# Tuning a nanobody against a ChsH2 OB-fold protein

The starting design is a 115-residue nanobody, modelled with all three CDR loops against its target, a ChsH2 C-terminal OB-fold domain-containing protein.

Target sequence: MESPAFTFAAHAARQELAYQVDAAGLPLWPPQVRGAGWRVSDGLGTVYATTTLRRAGEEPLDLSLVDLDDGVRLMSRIVGVAPEDVSIGMRVRLTWDGEVPLFTPEQDG

Starting nanobody: QVQLVESGGGLVQAGGSLRLSCAASGFTSFPYLAYWYRQAPGKEREWVAAIWLLEGSTEYADSVKGRFTISRDNAKNTVYLQMNSLKPEDTAVYYCYVLARRSYWGQGTQVTVSA

Residues are numbered sequentially along each chain, not by an antibody scheme. Every structure and binding effect described here is a computational prediction, not a measurement.

The binder's Leu33, Tyr35 and Leu99 lie along a helix near the target's N-terminus, while its Tyr32 and Trp52 share that helix's Phe8. CDR2 and the framework's Trp47 cover the target loop from Trp29 to Val33, and CDR2 also reaches a strand carrying Met75. In CDR3, Arg101 and Ser103 make polar contacts with the target's Asp97 and Glu99.

Each trial alters the incumbent, the best design so far, and is compared with it.

## Trial 1: L54F

The L54F variant is predicted to underperform the incumbent. In CDR2, Leu54 rests against the target's Met75 and Ser76, but phenylalanine keeps only Met75. A flat, rigid ring may fit this strand less well than leucine does. Elsewhere, the binder's Ser103 loses its hydrogen bond to target Glu99, while its Tyr32 gains one to that residue's backbone.

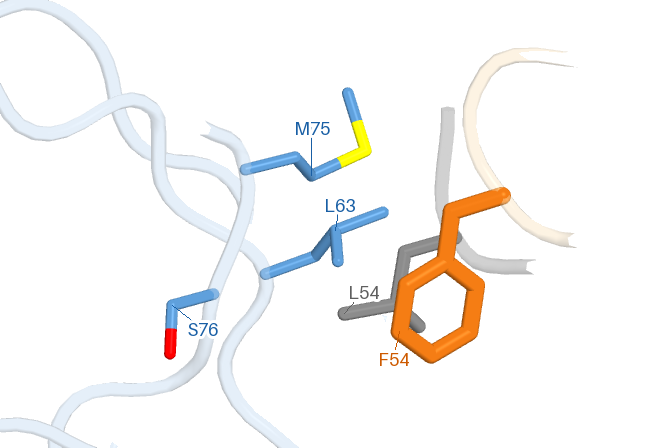
L54F near target Leu63, Met75 and Ser76, with the old side chain in gray, the new one in orange and the target's residues in blue. Each close-up shows one of several predicted models, with close polar atoms joined by dashes; the description keeps to bonds found in a majority of the models.

## Trial 2: L54F/E59Q

With L54F/E59Q, predicted binding weakens sharply. The binder's Phe54 now meets target Leu63 and Met75, and the Ser103 hydrogen bond is again missing. Further along CDR2, Glu59 sits against target Gln32, which the uncharged glutamine only grazes. The pair fares worse than L54F alone, though that does not show what E59Q does by itself.

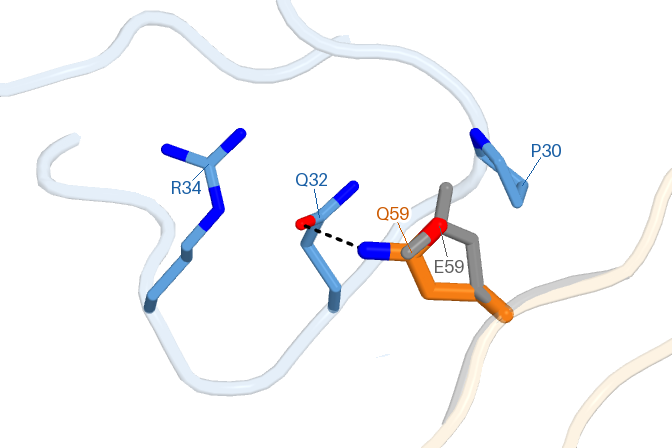
E59Q near target Pro30, Gln32 and Arg34, with the old binder laid onto the new pose.

## Trial 3: L54M/E59Q

L54M/E59Q gives what is expected to be a much looser binder than the incumbent. The complex cannot be placed reliably, so we cannot say what replaces the old contacts with target Met75, Ser76 and Gln32. Methionine is as greasy as leucine but more flexible; its effect cannot be separated from that of E59Q.

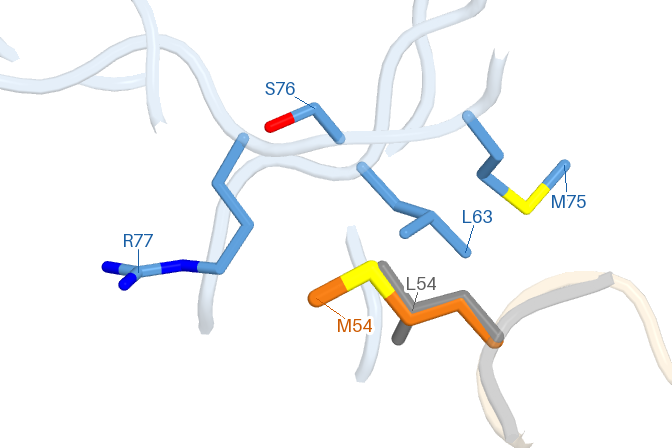
L54M near target Leu63, Met75, Ser76 and Arg77.

## Trial 4: L33N/E59Q

In the L33N/E59Q variant, modelled recognition of the target is far poorer. Again, no trustworthy pose emerges. CDR1's Leu33 normally touches Ala5 on the target helix, and a methyl group offers asparagine's amide nothing to bond with. That mismatch is a plausible cause, although the two changes are judged together.

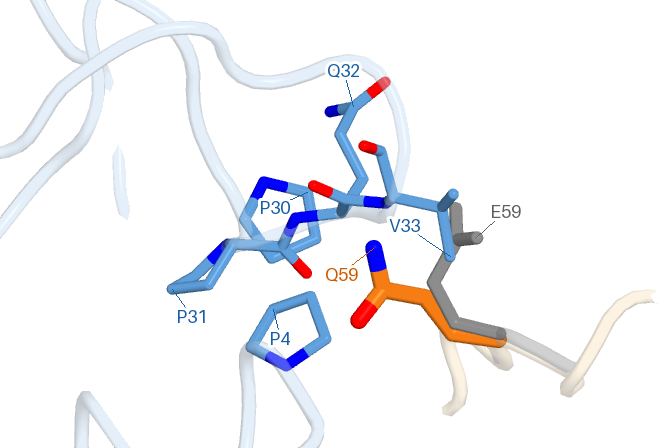
E59Q near target Pro31, Gln32 and Val33, with the variant laid onto the earlier design's pose.

## Trial 5: W52F/E59T

The prediction for W52F/E59T is reduced binding. In CDR2, Phe52 keeps tryptophan's contacts with target Phe8, Pro30 and Pro31 and adds Trp29, while Thr59 still meets target Gln32. The binder's Leu33 shifts from Ala5 to Phe8, and its Tyr32 gains a hydrogen bond to the Met75 backbone. These contacts do not explain the decline, though the smaller ring may fill its space less completely.

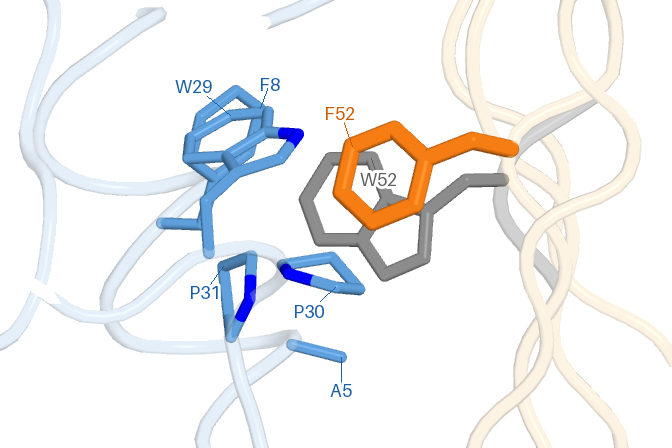
W52F among target Ala5, Phe8, Trp29, Pro30 and Pro31.

## Trial 6: E59R

The E59R variant is computed to fall far short of the incumbent. Where Glu59 lay against target Gln32, there is no longer a dependable pose to inspect. Arginine is longer and reverses the charge, and either property could be unwelcome beside a target loop that carries its own Arg34.

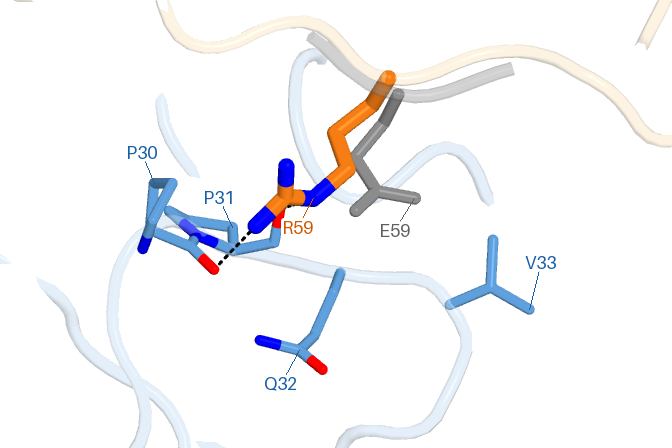
E59R beside target Pro30, Pro31, Gln32 and Val33.

## Trial 7: S29D/Y35G

With S29D/Y35G, binding is predicted to drop steeply. In CDR1, Ser29 only skims target Asp97, whereas Tyr35 covers Ala5 and Phe6 on the helix. Neither replacement holds a consistent contact. The binder's Trp52 picks up Ala5, and its Ser103 loses the bond to Glu99. Removing a whole ring and putting an acid near Asp97 could both contribute.

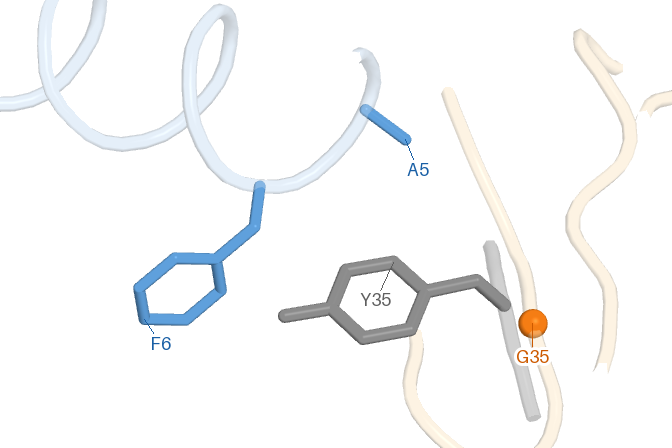
Y35G opposite target Ala5 and Phe6.

## Trial 8: L54F/E55D

L54F/E55D yields a far looser binder in the model. Phe54 again touches only target Met75, and the binder's Tyr32 again bonds to the Glu99 backbone. CDR2's Glu55 hydrogen-bonds to target Trp29 and leans on Met75, but aspartate maintains neither contact. Since the loss exceeds that of L54F alone, the side chain, one carbon shorter, probably cannot reach.

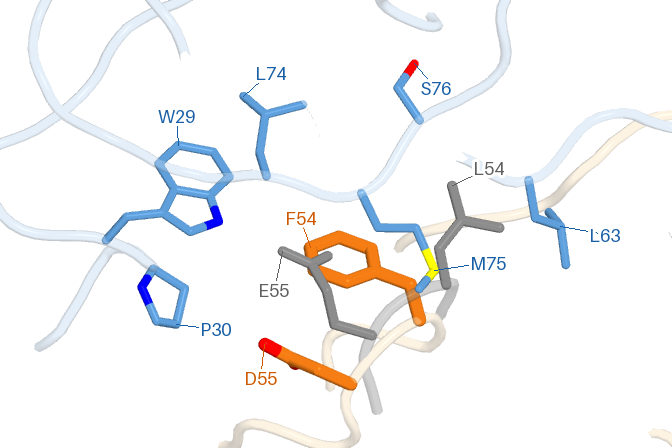
L54F/E55D near target Trp29, Leu63, Met75 and Ser76.

## Trial 9: E59Q

In the E59Q variant, predicted recognition is essentially intact. Glutamine trades Glu59's contact with target Gln32 for a hydrogen bond to the backbone of target Pro31, so a negative charge seems unnecessary here. The large losses in trials 2 to 4 therefore probably stem from the partner changes or the combinations. The incumbent stays.

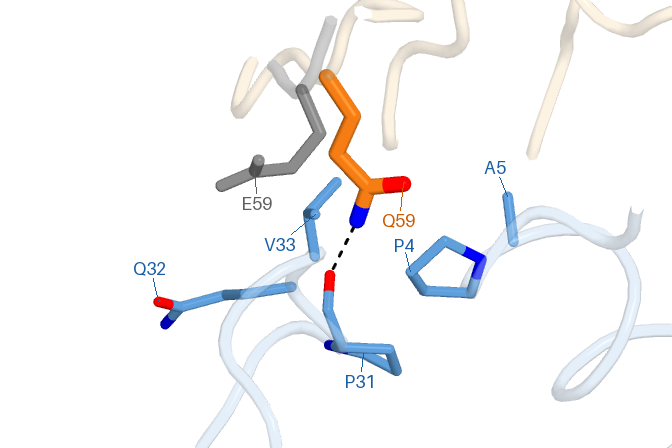
E59Q near target Pro31, Gln32 and Val33.

## Trial 10: S103T

The computed verdict on S103T is enhanced binding. In CDR3, Ser103 hydrogen-bonds to target Glu99, and Thr103 holds the same partner through its own backbone. The framework's Tyr37 also gains a hydrogen bond to target Ser3. Threonine's branched side chain may steady this end of the loop. S103T is carried forward.

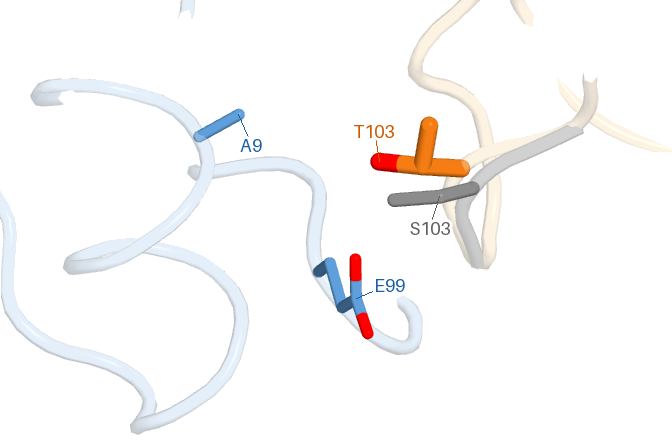
S103T near target Ala9 and Glu99.

## Trial 11: P31L/Y32F

The P31L/Y32F variant is predicted to outperform the incumbent. At CDR1 position 31, neither proline nor leucine has a lasting target contact. Phe32 keeps tyrosine's place against target Phe8, Val100 and Pro101, but lacks the hydroxyl that bonds to the Met75 backbone in the incumbent. The binder's Tyr37 also loses its bond to Ser3.

Lost hydrogen bonds do not explain a gain. A plain ring may suit this nonpolar patch, or removing proline may let CDR1 settle better. Both changes are kept.

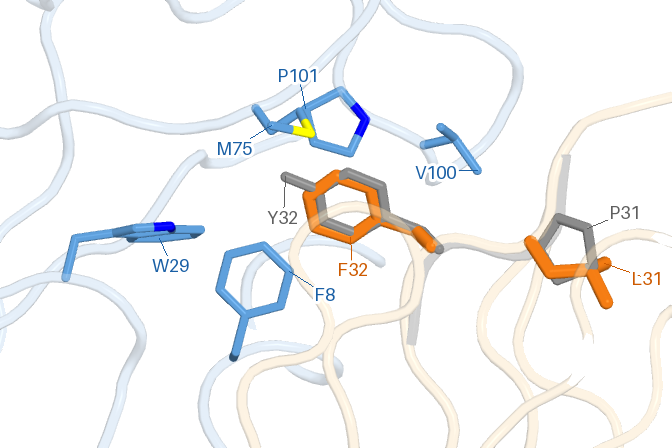
P31L/Y32F near target Phe8, Met75, Val100 and Pro101.

## Trial 12: W52I

With W52I, modelled binding weakens greatly. The incumbent's Trp52 spans target Phe8, Trp29, Pro30 and Pro31, while isoleucine keeps only Trp29 and Pro30. Aromatic faces pair well with prolines and other rings, and hydrophobicity alone seems insufficient to bridge the target's helix and loop. The milder loss with W52F/E59T fits that reading.

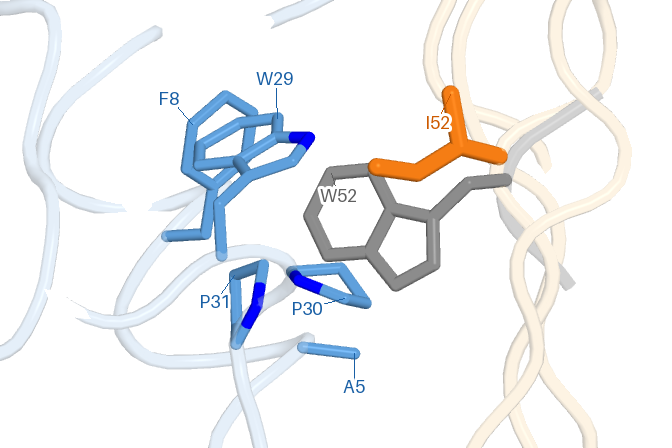
W52I among target Phe8, Trp29, Pro30 and Pro31.

## Trial 13: E55Q

E55Q is expected to bind about as tightly as the incumbent. The binder's Gln55 preserves the hydrogen bond to target Trp29, though it gives up the contact with Met75. Alongside the aspartate variant, this suggests that reach matters more than charge here. The incumbent retains Glu55.

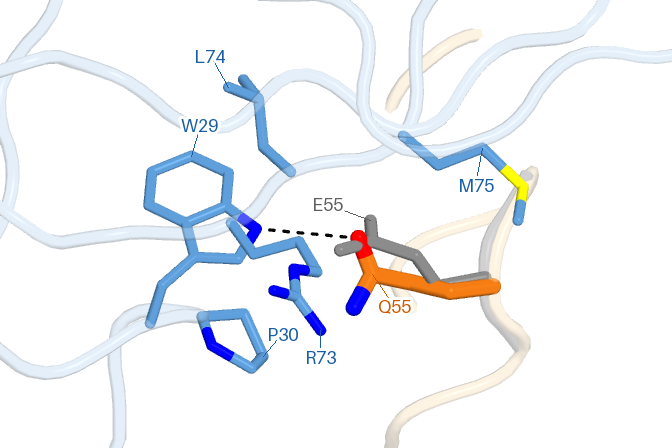
E55Q near target Trp29, Leu74 and Met75.

## Trial 14: L54V

In the L54V variant, computed recognition is poorer. In this incumbent, Leu54 touches target Leu63, Met75 and Ser76, whereas the shorter valine reaches only Met75. A new hydrogen bond from the binder's Glu59 to the target's Val33 backbone does not make up for it. With both a larger and a smaller residue losing ground, the site appears to select for leucine's shape.

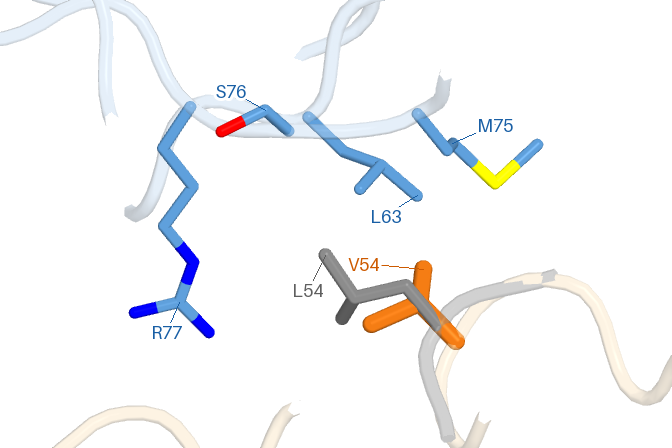
L54V near target Leu63, Met75 and Ser76.

## Trial 15: Y35R/R102H

The prediction for Y35R/R102H is a large reduction in binding. The binder's Arg35 keeps tyrosine's contact with target Ala5 and adds Phe6, but brings a charge to a nonpolar helix face. In CDR3, His102 only brushes target Glu99, as arginine did.

Other binder residues rearrange: Trp52 gains Ala5, Trp47 loses Pro4, Glu59 moves from Gln32 to Pro4, and Thr103 bonds to Glu99 through its side chain instead of its backbone. Arg35 is the likelier culprit, but it is not tested alone.

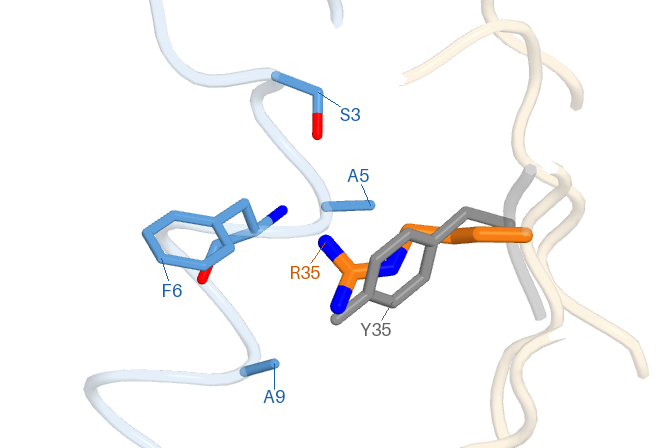
Y35R near target Ser3, Ala5, Phe6 and Ala9.

## Trial 16: F30I/S57F

With its two changes, F30I/S57F is predicted to outperform the incumbent. In CDR1, the incumbent's Phe30 touches target Arg77, and isoleucine keeps that contact while adding Val100. In CDR2, Ser57 hardly reaches target Pro30, whereas phenylalanine settles against it. The binder's Glu59 also picks up target Val33. Both substitutions add nonpolar contact, and either could account for the gain. Both are carried forward.

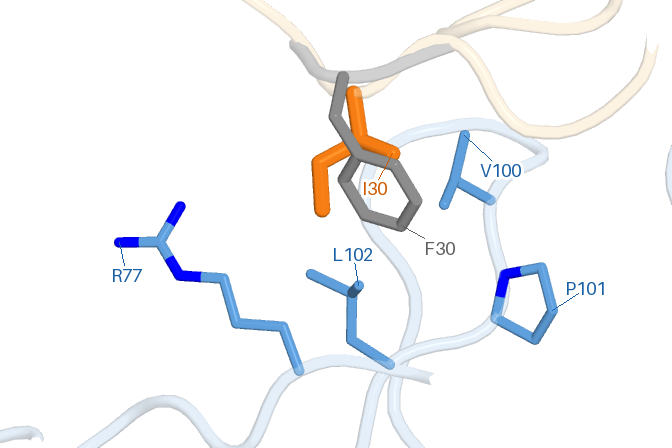
F30I near target Arg77, Val100, Pro101 and Leu102.

## Trial 17: L54V/R101K

With L54V/R101K, expected binding weakens substantially. Val54 touches target Met75, just as leucine does in this incumbent. In CDR3, Lys101 preserves Arg101's contact and salt bridge with target Asp97, along with the backbone-to-backbone hydrogen bond to Glu99. The contacts thus leave the loss unexplained. L54V was already unfavorable on an earlier incumbent, and lysine may add to the cost by gripping Asp97 less well than arginine's broad guanidinium group.

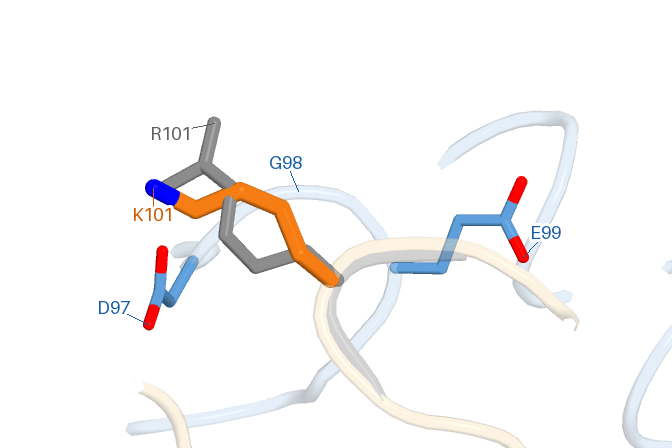
R101K beside target Asp97, Gly98 and Glu99.

## The final design

The best design comes from trial 16 and carries F30I/P31L/Y32F/S57F/S103T. It is predicted to bind far better than the start, with a confidently modelled interface.

Final nanobody: QVQLVESGGGLVQAGGSLRLSCAASGFTSILFLAYWYRQAPGKEREWVAAIWLLEGFTEYADSVKGRFTISRDNAKNTVYLQMNSLKPEDTAVYYCYVLARRTYWGQGTQVTVSA

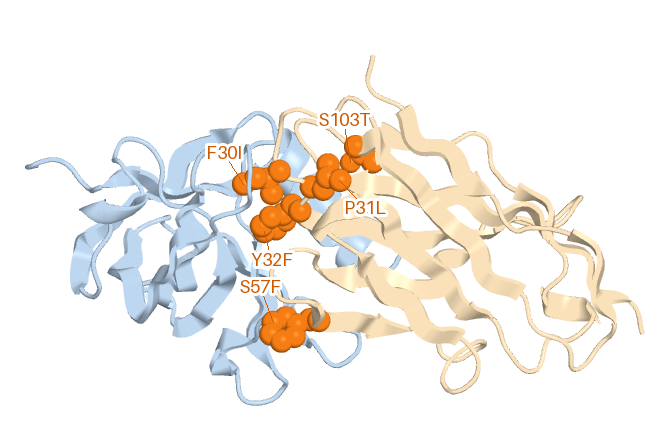
The whole final complex, with the target in pale blue, the binder in pale orange and the side chains that differ from the start as orange spheres.

## What this target wants

The predictions favor a nonpolar core around the target's Phe8. The binder's Trp52 bridges that residue and the Trp29–Pro31 loop, Phe32 joins it to Val100 and Pro101, and Leu99 covers it along with Ala9. Leu33 and Tyr35 sit against target Ala5, and Trp47 covers Pro4 and Val33. At the edges, Ile30 and Phe57 are favored as a pair, and leucine is the best residue tried at binder position 54, against target Met75.

Among the binder's polar positions, 55 appears to need the reach of glutamate or glutamine to bond with target Trp29, and 59 accepts either residue. In CDR3, the models favor keeping Arg101 against target Asp97 and using threonine at 103 beside Glu99.

The clearest things to avoid, by prediction, are isoleucine at binder position 52, arginine at 59, and phenylalanine or valine at 54. Aspartate at 55, asparagine at 33, glycine or arginine at 35, and lysine at 101 also look risky, though each is seen only alongside another change.